A minibinder against a C-type lysozyme inhibitor domain-containing protein

The surface this binder covers is the exposed edge of a β-strand, with a leucine and tryptophan patch on one side and a short helix on the other. It belongs to a C-type lysozyme inhibitor domain-containing protein from Rhodobacterales, and the sequence here may be just one domain of it. Every structure and outcome below is a computed view of the interface, and none was measured at the bench.

The target sequence: MRSKLLCFLAFAPVVGHAECLPPETQALSCTLPSGGHLELCWTPQNARLAFDKEPGVPAEVSVPLGNVTGLTAADWASSTLRGVGAGYEVYVSGQVAGMNLIRDGGGTSSYTCATGTVNGSLAELNEAALYAPASKEN

The starting binder, 71 residues long: SGYYEFDVVLAYKEPDENGNIVRKREPIIFTIPKEVLKGLTNPPEIAKRVAKRIEEKYGVEVVHLKFKELN

Modelled complex:
Amino acid sequence: MRSKLLCFLAFAPVVGHAECLPPETQALSCTLPSGGHLELCWTPQNARLAFDKEPGVPAEVSVPLGNVTGLTAADWASSTLRGVGAGYEVYVSGQVAGMNLIRDGGGTSSYTCATGTVNGSLAELNEAALYAPASKEN
Amino acid sequence: SGYYEFDVVLAYKEPDENGNIVRKREPIIFTIPKEVLKGLTNPPEIAKRVAKRIEEKYGVEVVHLKFKELN
């Protein structure tokens, strides 16, 4: 009798939102003032950043973990995901956090977390990224 | 007077003994007098400015940088 697999057919993973999905680890999450979300998730293989670029307009970028650059100074830290045509700088300093979309041709779009909604830290992601391979070519 | 100490990891690509391009990482530590930054005191801007200068001067990628003040 092979009926114990039927439950998997009725259940999609909880992928209908920006939340980190197993086996991902959450680095940083917050609510944007417009009511949108910002969520940075990672595995040993990749980092995935989900955010609302406009109210109700979701965006997502995923990069190999080795394409994450970590910067740290005093109580400030950042994880920058190197995407195609832009860098996505997620930062935290005390209670302030957000993301800067820095386009290669110039121009920056900034997303600031609503006060009191910041959860997580960047330290573990930055440490993991330091030792990850950035590319599989030669 | 005062100094900053930078702890940085560089990445660059080199051929190995078989000619395959591999990515290498190199940790470096150095100090600079605060005056070199020409009055810049904002920590994120210091980190980004110094990382950019290293990448431009040496043709490498900075994949990690942290710094602290030395009294």

In the starting model, the binder's third strand pairs with that edge, through main-chain hydrogen bonds from Val63, Leu65 and Phe67 to target Gly70 and Thr72. The binder's helix sets Pro44 and Ala47 against target Trp76, and its Lys48 forms a salt bridge with target Glu89. On the other side, binder Val9 and His64 rest on target Leu130. Each mutant is made from the best design so far, the template, and is compared with it. All substitutions are in the binder.

The Glu61Ser mutant is predicted to form a looser complex than the template. Glu61, in the third strand, has no persistent contact with the target, yet with serine there the binder cannot be placed reliably. The contacts do not explain the loss, and the glutamate stays.

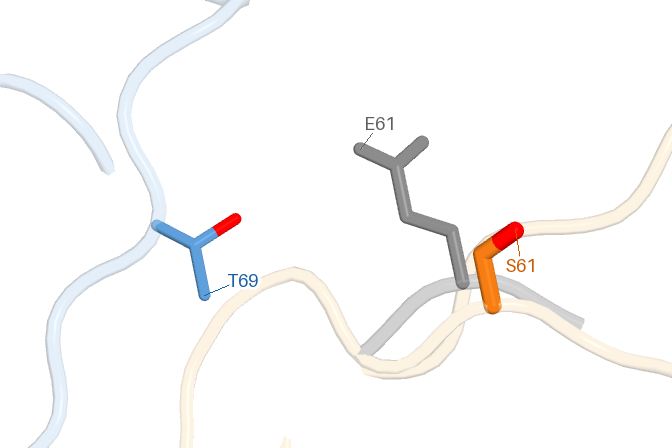
Glu61Ser near target Thr69, with the old side chain in gray, the new one in orange and the target in blue. These views use one predicted model apiece and draw its polar contacts as dashes; a bond that most other predictions lack is treated as absent in the text.

Glu14Lys makes little difference to predicted binding. The glutamate, in the first strand, does not engage the target, which may be why reversing its charge matters little, although the mutant's position on the target is uncertain. The starting design remains the template.

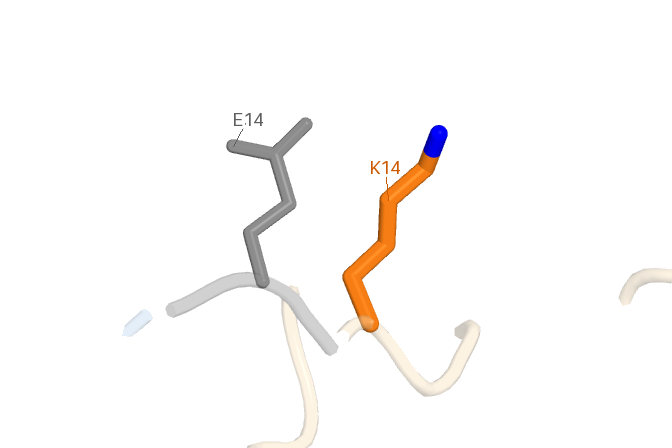
Glu14Lys, with no target residue near enough to draw.

With Pro44Met and Phe67Met, the binder's modelled hold on the target tightens. Where proline meets only target Trp76, the longer Met44 also reaches Leu71 and Ala77. Met67 keeps the main-chain bond to target Thr72 and the contact with Ala73, and binder Pro43 now settles against target Ala73 and Ala74. Flexible, nonpolar methionines plausibly mould to this patch better than the rigid rings do, though neither substitution can take the credit alone. Both enter the template.

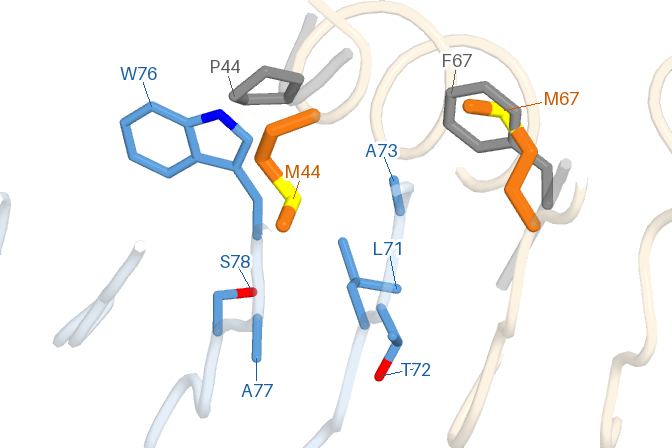
Pro44Met and Phe67Met among target Leu71, Thr72, Ala73, Trp76 and Ala77.

The complex bearing Arg25Val is expected to be looser than the template's. Arg25 reaches from the second strand to donate hydrogen bonds to the backbone of target Leu130 and Ala132, at the end of the short helix, where free carbonyls suit a positive side chain. Valine has neither the length nor the donors, which probably explains why the mutant finds no well-defined seat. Arg25 is kept.

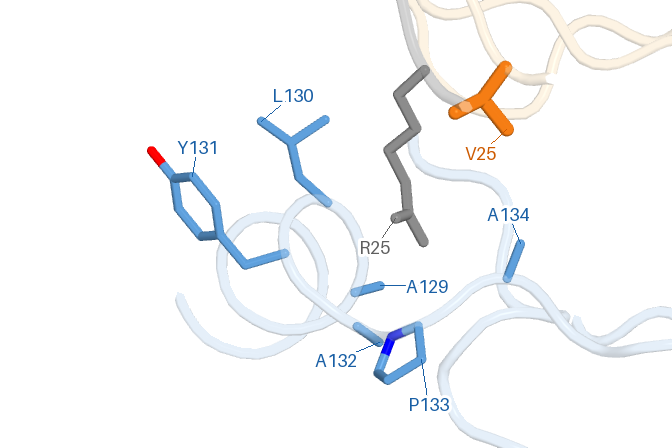
Arg25Val beside the target stretch from Ala129 to Ala134.

The mutant with Arg25Tyr and Val62Ser is predicted to bind far worse, and its placement is again unreliable. Tyrosine is longer than valine but is unlikely to reproduce arginine's bonds to the target backbone. Val62 only grazes target Thr69, though serine there could also weaken the binder's pairing strand. The two effects cannot be separated, and neither substitution is kept.

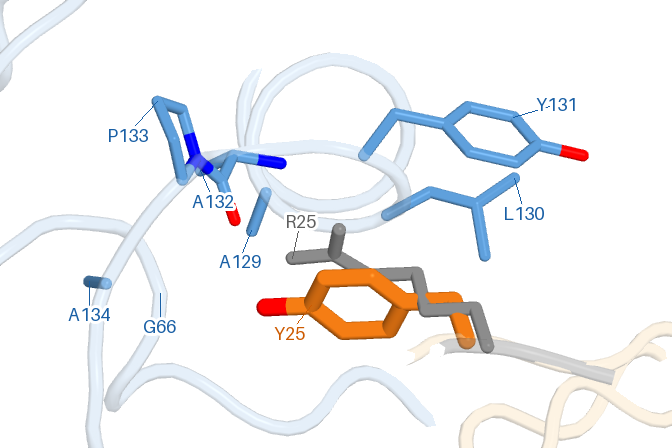
Arg25Tyr, laid onto the template's pose, near target Gly66, Leu130 and Ala132.

Together, Glu14Lys and His64Phe improve predicted binding. Lys14 makes no lasting contact with the target and was about neutral alone, so the gain probably comes from position 64. Phenylalanine lies against target Leu130 just as histidine does, but its wholly nonpolar ring should be a better partner for a leucine. Both substitutions are carried forward.

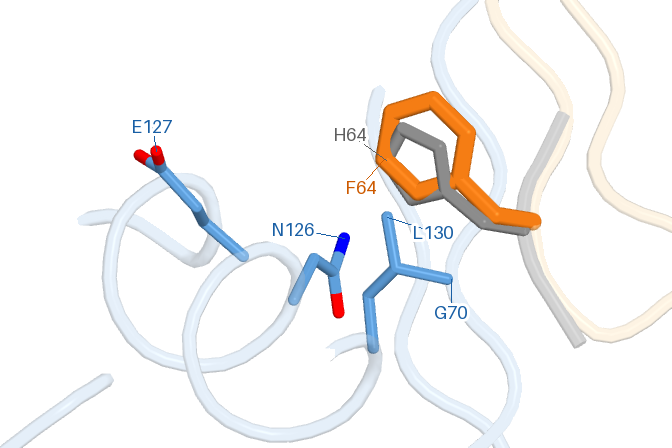
His64Phe with target Gly70, Asn126, Glu127 and Leu130.

With Arg23Tyr, Met44Phe and Met67Trp, the computed hold loosens greatly, and no clear binding mode remains. In the template, Arg23 bonds to the backbone of target Gly66 and leans on Ala134, while the methionines cover target Leu71, Ala73, Trp76 and Ala77. Stiff aromatic rings may fit poorly where these flexible chains lie, but any of the three could be responsible. The template is unchanged.

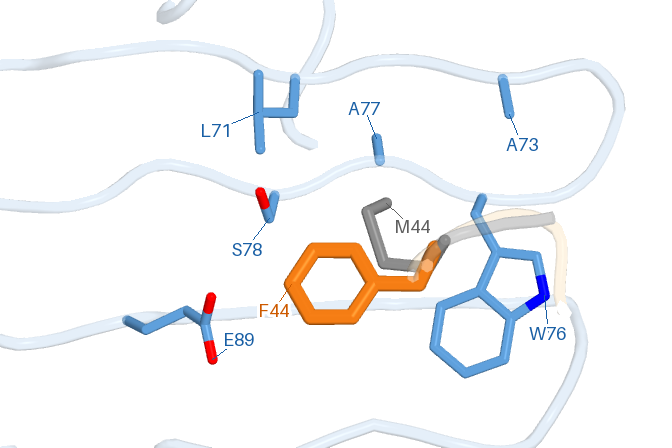
Met44Phe near target Leu71, Trp76, Ala77 and Glu89.

The complex carrying Arg25Leu, Met44Leu and Lys66Gln is expected to be much looser, and its arrangement is uncertain. Leucine cannot make Arg25's hydrogen bonds, a loss in line with the earlier substitutions there. The mutant also puts a branched side chain by target Trp76 and replaces the lysine lying on target Thr72, and either may add to the damage. All three are dropped.

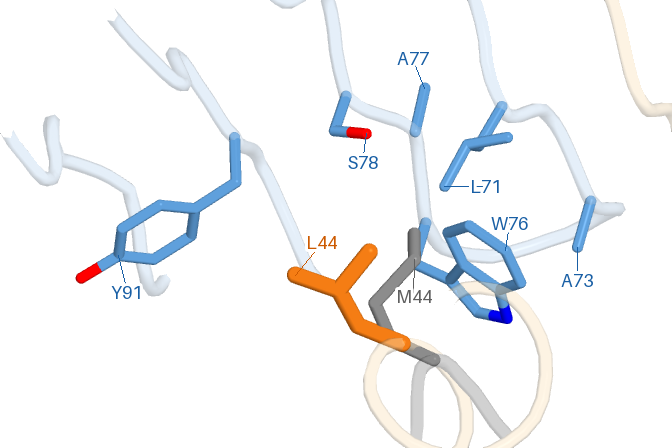
Met44Leu near target Leu71, Trp76, Ala77 and Tyr91.

The Pro33Ala mutant is predicted to bind better. Neither residue at this second-strand position engages the target, but contacts shift along the binder's helix: Lys48 now lies against target Trp76, while Met44 gives up Leu71 and Ala77 and keeps the tryptophan. Removing a proline may relax the strand and let the helix sit differently, though that is only an inference. Ala33 joins the template.

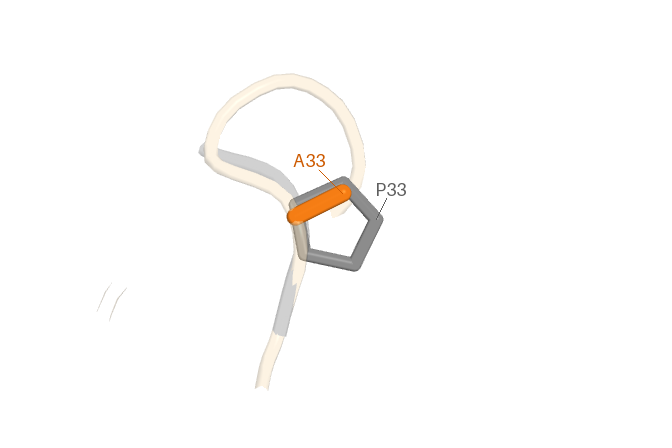
Pro33Ala, with no target residue close enough to show.

The mutant combining Met44Pro, Phe64His and Met67Phe is modelled as binding far less tightly than the template. These substitutions restore the starting residues, and each keeps its target partners: Trp76 for position 44, Leu130 for 64, and Thr72 and Ala73 for 67. The pattern of contacts therefore does not explain the drop. Presumably what matters is how well each side chain fits its partner, which agrees with the earlier gains. The template stands.

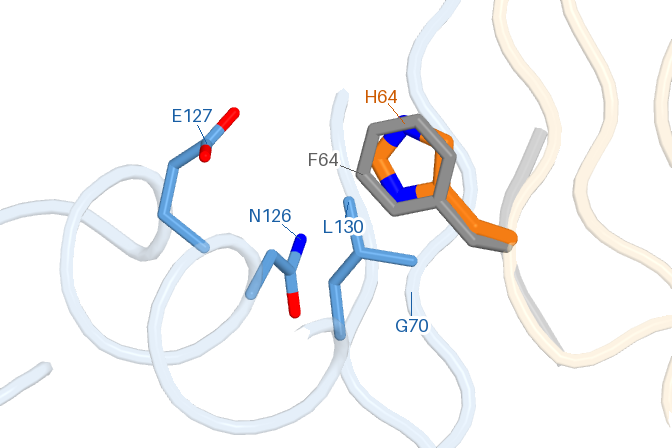
Phe64His beside target Gly70, Asn126, Glu127 and Leu130.

Ala47Phe and Leu65Trp make predicted binding far worse, leaving the binder without a dependable position. In the template, Ala47 just brushes target Ala73 and Trp76, and the Leu65 backbone bonds to target Gly70 and Thr72. Large rings so near the centre of the strand pairing could push the strands apart or disturb the binder's own core. Neither is adopted.

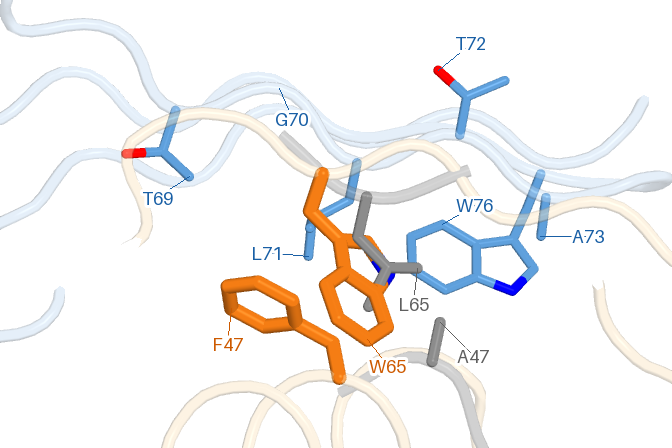
Leu65Trp and Ala47Phe along target Thr69 to Ala73, with Trp76.

With Met44Trp and Phe64Asn, the modelled grip slackens sharply, even though both new residues find additional partners. Trp44 touches target Ser78, Glu89 and Tyr91 as well as Trp76. Asn64 keeps target Leu130, meets Gly70 and bonds to the backbone of Asn126. Meanwhile binder Pro43 leaves target Ala73 and Ala74 for Trp76, and binder Lys48 loses that tryptophan. The new contacts apparently cannot make up for rearranged helix packing, the loss of the phenyl ring, or both. The template is retained.

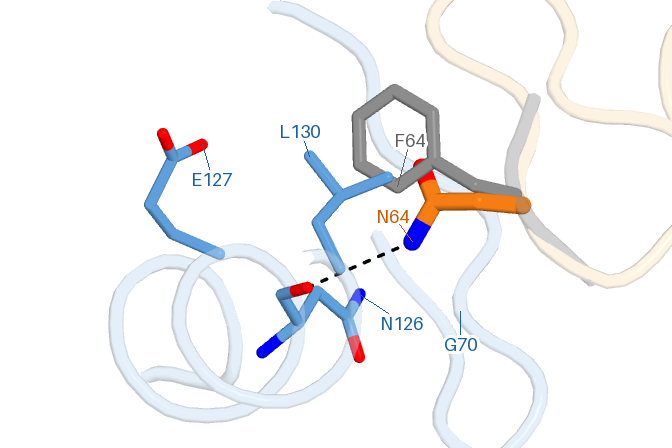
Phe64Asn among target Gly70, Asn126, Glu127 and Leu130.

The complex bearing Lys24Arg, Ala51Lys and Arg53Met is expected to be tighter. Of the three, only Lys51 contacts the target, reaching Leu71, which the alanine does not, probably with the hydrocarbon part of its side chain. Binder Ala47 also comes to rest on target Trp76. Position 51 is the most direct explanation, but Arg24 and Met53 could be acting through the binder's fold. All three pass into the template.

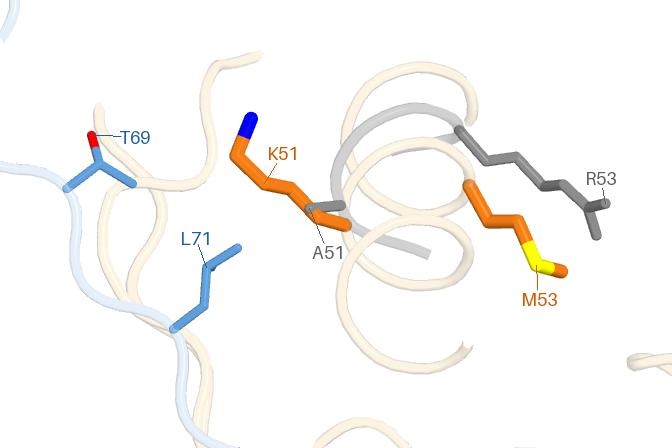
Ala51Lys and Arg53Met, with target Thr69 and Leu71.

The mutant with Met44Leu, Ala47Val and Phe64Trp is predicted to bind much worse. Leu44 still meets target Trp76, but Val47 contacts Leu71 and Ala73 instead, and binder Lys48 loses the tryptophan too. Phe64 by now spans target Asn126, Glu127 and Leu130, whereas Trp64 retains only Leu130. The added bulk may spoil the fit on both sides of the strand, and the mutant is set aside.

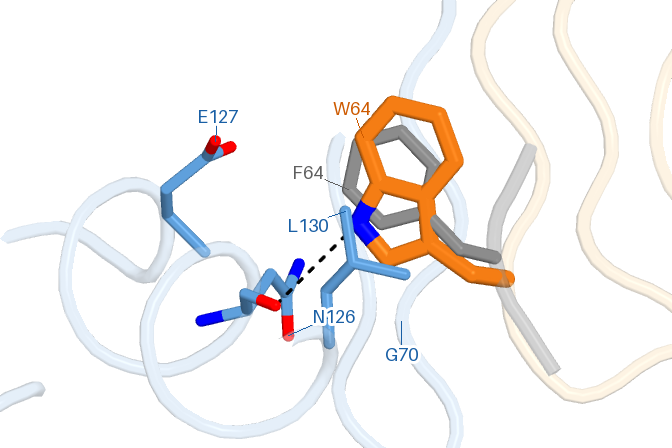
Phe64Trp next to target Gly70, Asn126, Glu127 and Leu130.

The mutant carrying Ala47Leu and Lys66Glu forms a far weaker predicted complex than the template. Leu47 adds target Leu71 and Thr72 to its contact with Trp76, and binder Leu65 gains Leu71. However, binder Pro43 comes off target Ala73 and Ala74, and binder Lys48 off Trp76, as though the leucine were propping the helix away. Glu66 still lies on target Thr72, but its reversed charge may carry a separate cost. Neither substitution is kept.

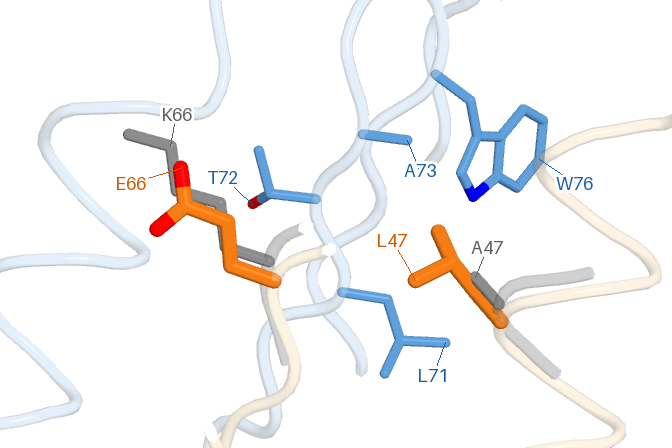
Ala47Leu and Lys66Glu with target Leu71, Thr72, Ala73 and Trp76.

Arg23Lys and Phe64Ser greatly weaken computed binding. In this template Arg23 only skims target Gly66, Ala134 and Ser135, and lysine still skims the latter two. The larger change in contacts is at position 64, where the ring's seat on the target helix gives way to serine's glancing contact with Thr69, Gly70 and Leu130. That makes Ser64 the likelier cause, though it is not tested alone. A new salt bridge from binder Lys13 to target Glu137 does not compensate, and the template stays.

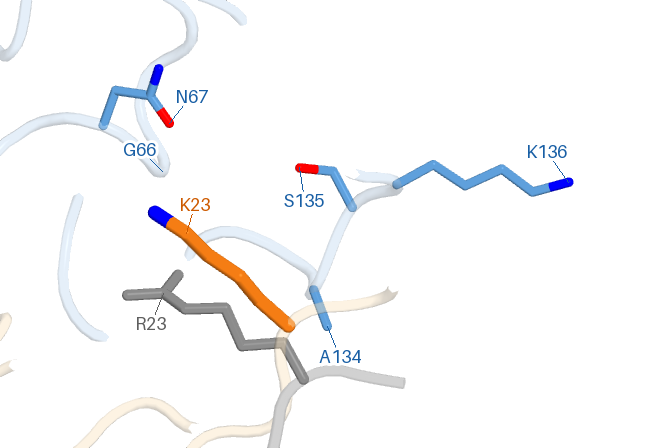
Arg23Lys near target Gly66, Ala134 and Ser135.

With Met44Leu and Lys48Leu, the predicted hold is much looser and the binder has no settled orientation. Lys48 both lies along target Trp76 and pairs its charge with target Glu89, and leucine could replace only the nonpolar contact. Met44Leu has also appeared in other poor mutants, always with companions, so its share is unknown. Both substitutions are discarded.

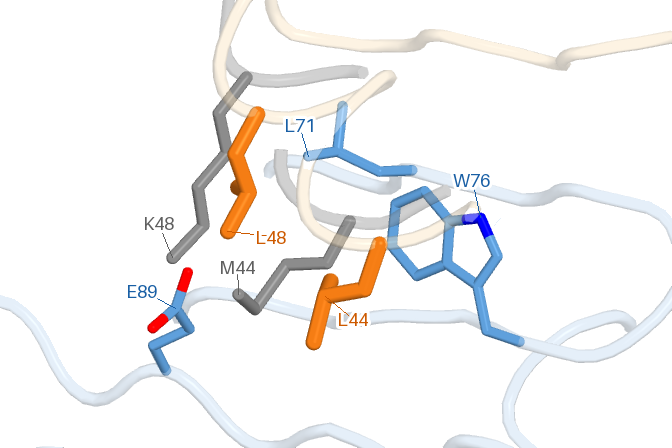
Lys48Leu and Met44Leu with target Leu71, Trp76 and Glu89.

The complex with Lys48Tyr and Leu65Asn is expected to be far looser, and it too cannot be modelled with confidence. Tyrosine cannot form the salt bridge to target Glu89. Leu65 bonds to target Gly70 and Thr72 through its backbone, which asparagine could do in principle, but a polar residue less suited to a strand may no longer hold that backbone in place. The template is left as it is.

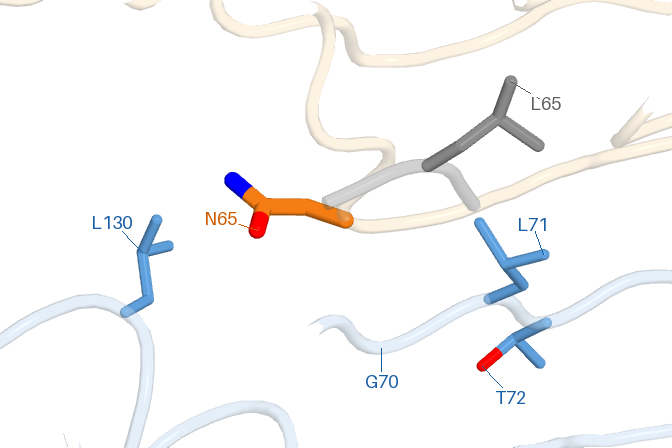
Leu65Asn, laid onto the template's pose, with target Gly70, Leu71, Thr72 and Leu130.

The best design overall is the template carrying Glu14Lys, Lys24Arg, Pro33Ala, Pro44Met, Ala51Lys, Arg53Met, His64Phe and Phe67Met. It is predicted to bind far better than the starting binder, and its interface is modelled with confidence.

Its sequence: SGYYEFDVVLAYKKPDENGNIVRRREPIIFTIAKEVLKGLTNPMEIAKRVKKMIEEKYGVEVVFLKMKELN

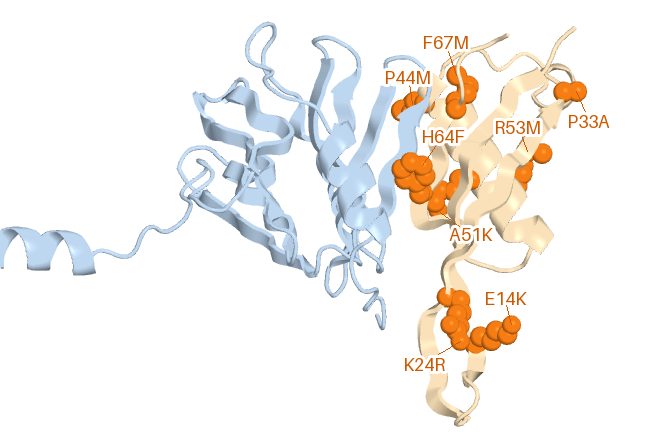
The whole final complex, with the target in pale blue, the binder in pale orange and the side chains that differ from the start as orange spheres.

The predictions favor a binder that pairs a strand with target Gly70 and Thr72, through the backbone of its positions 63, 65 and 67, and fits side chains closely on either side. Toward the target helix, they favor phenylalanine at binder position 64, a nonpolar ring of moderate size against Leu130, and arginine at 25 to bond with the backbone of target Leu130 and Ala132. Toward target Ala73 and Trp76, they favor flexible methionines at binder positions 44 and 67, a small alanine at 47, and a lysine at 48 that serves both Trp76 and Glu89. Binder Pro43 on target Ala73 and Ala74, and binder Lys51 on target Leu71, complete that side. Away from the interface, alanine is preferred to proline at 33.

The predictions disfavor replacing binder Arg25 or putting serine at 61. They also disfavor mutants that enlarge Ala47, put aromatic rings or leucine at 44, remove the charge at 48, exchange Leu65 or Lys66, or make position 64 polar or larger, although these lessons all come from combined substitutions. On this surface, a side chain that touches more of the target is no promise of tighter predicted binding when its neighbours lose their own contacts.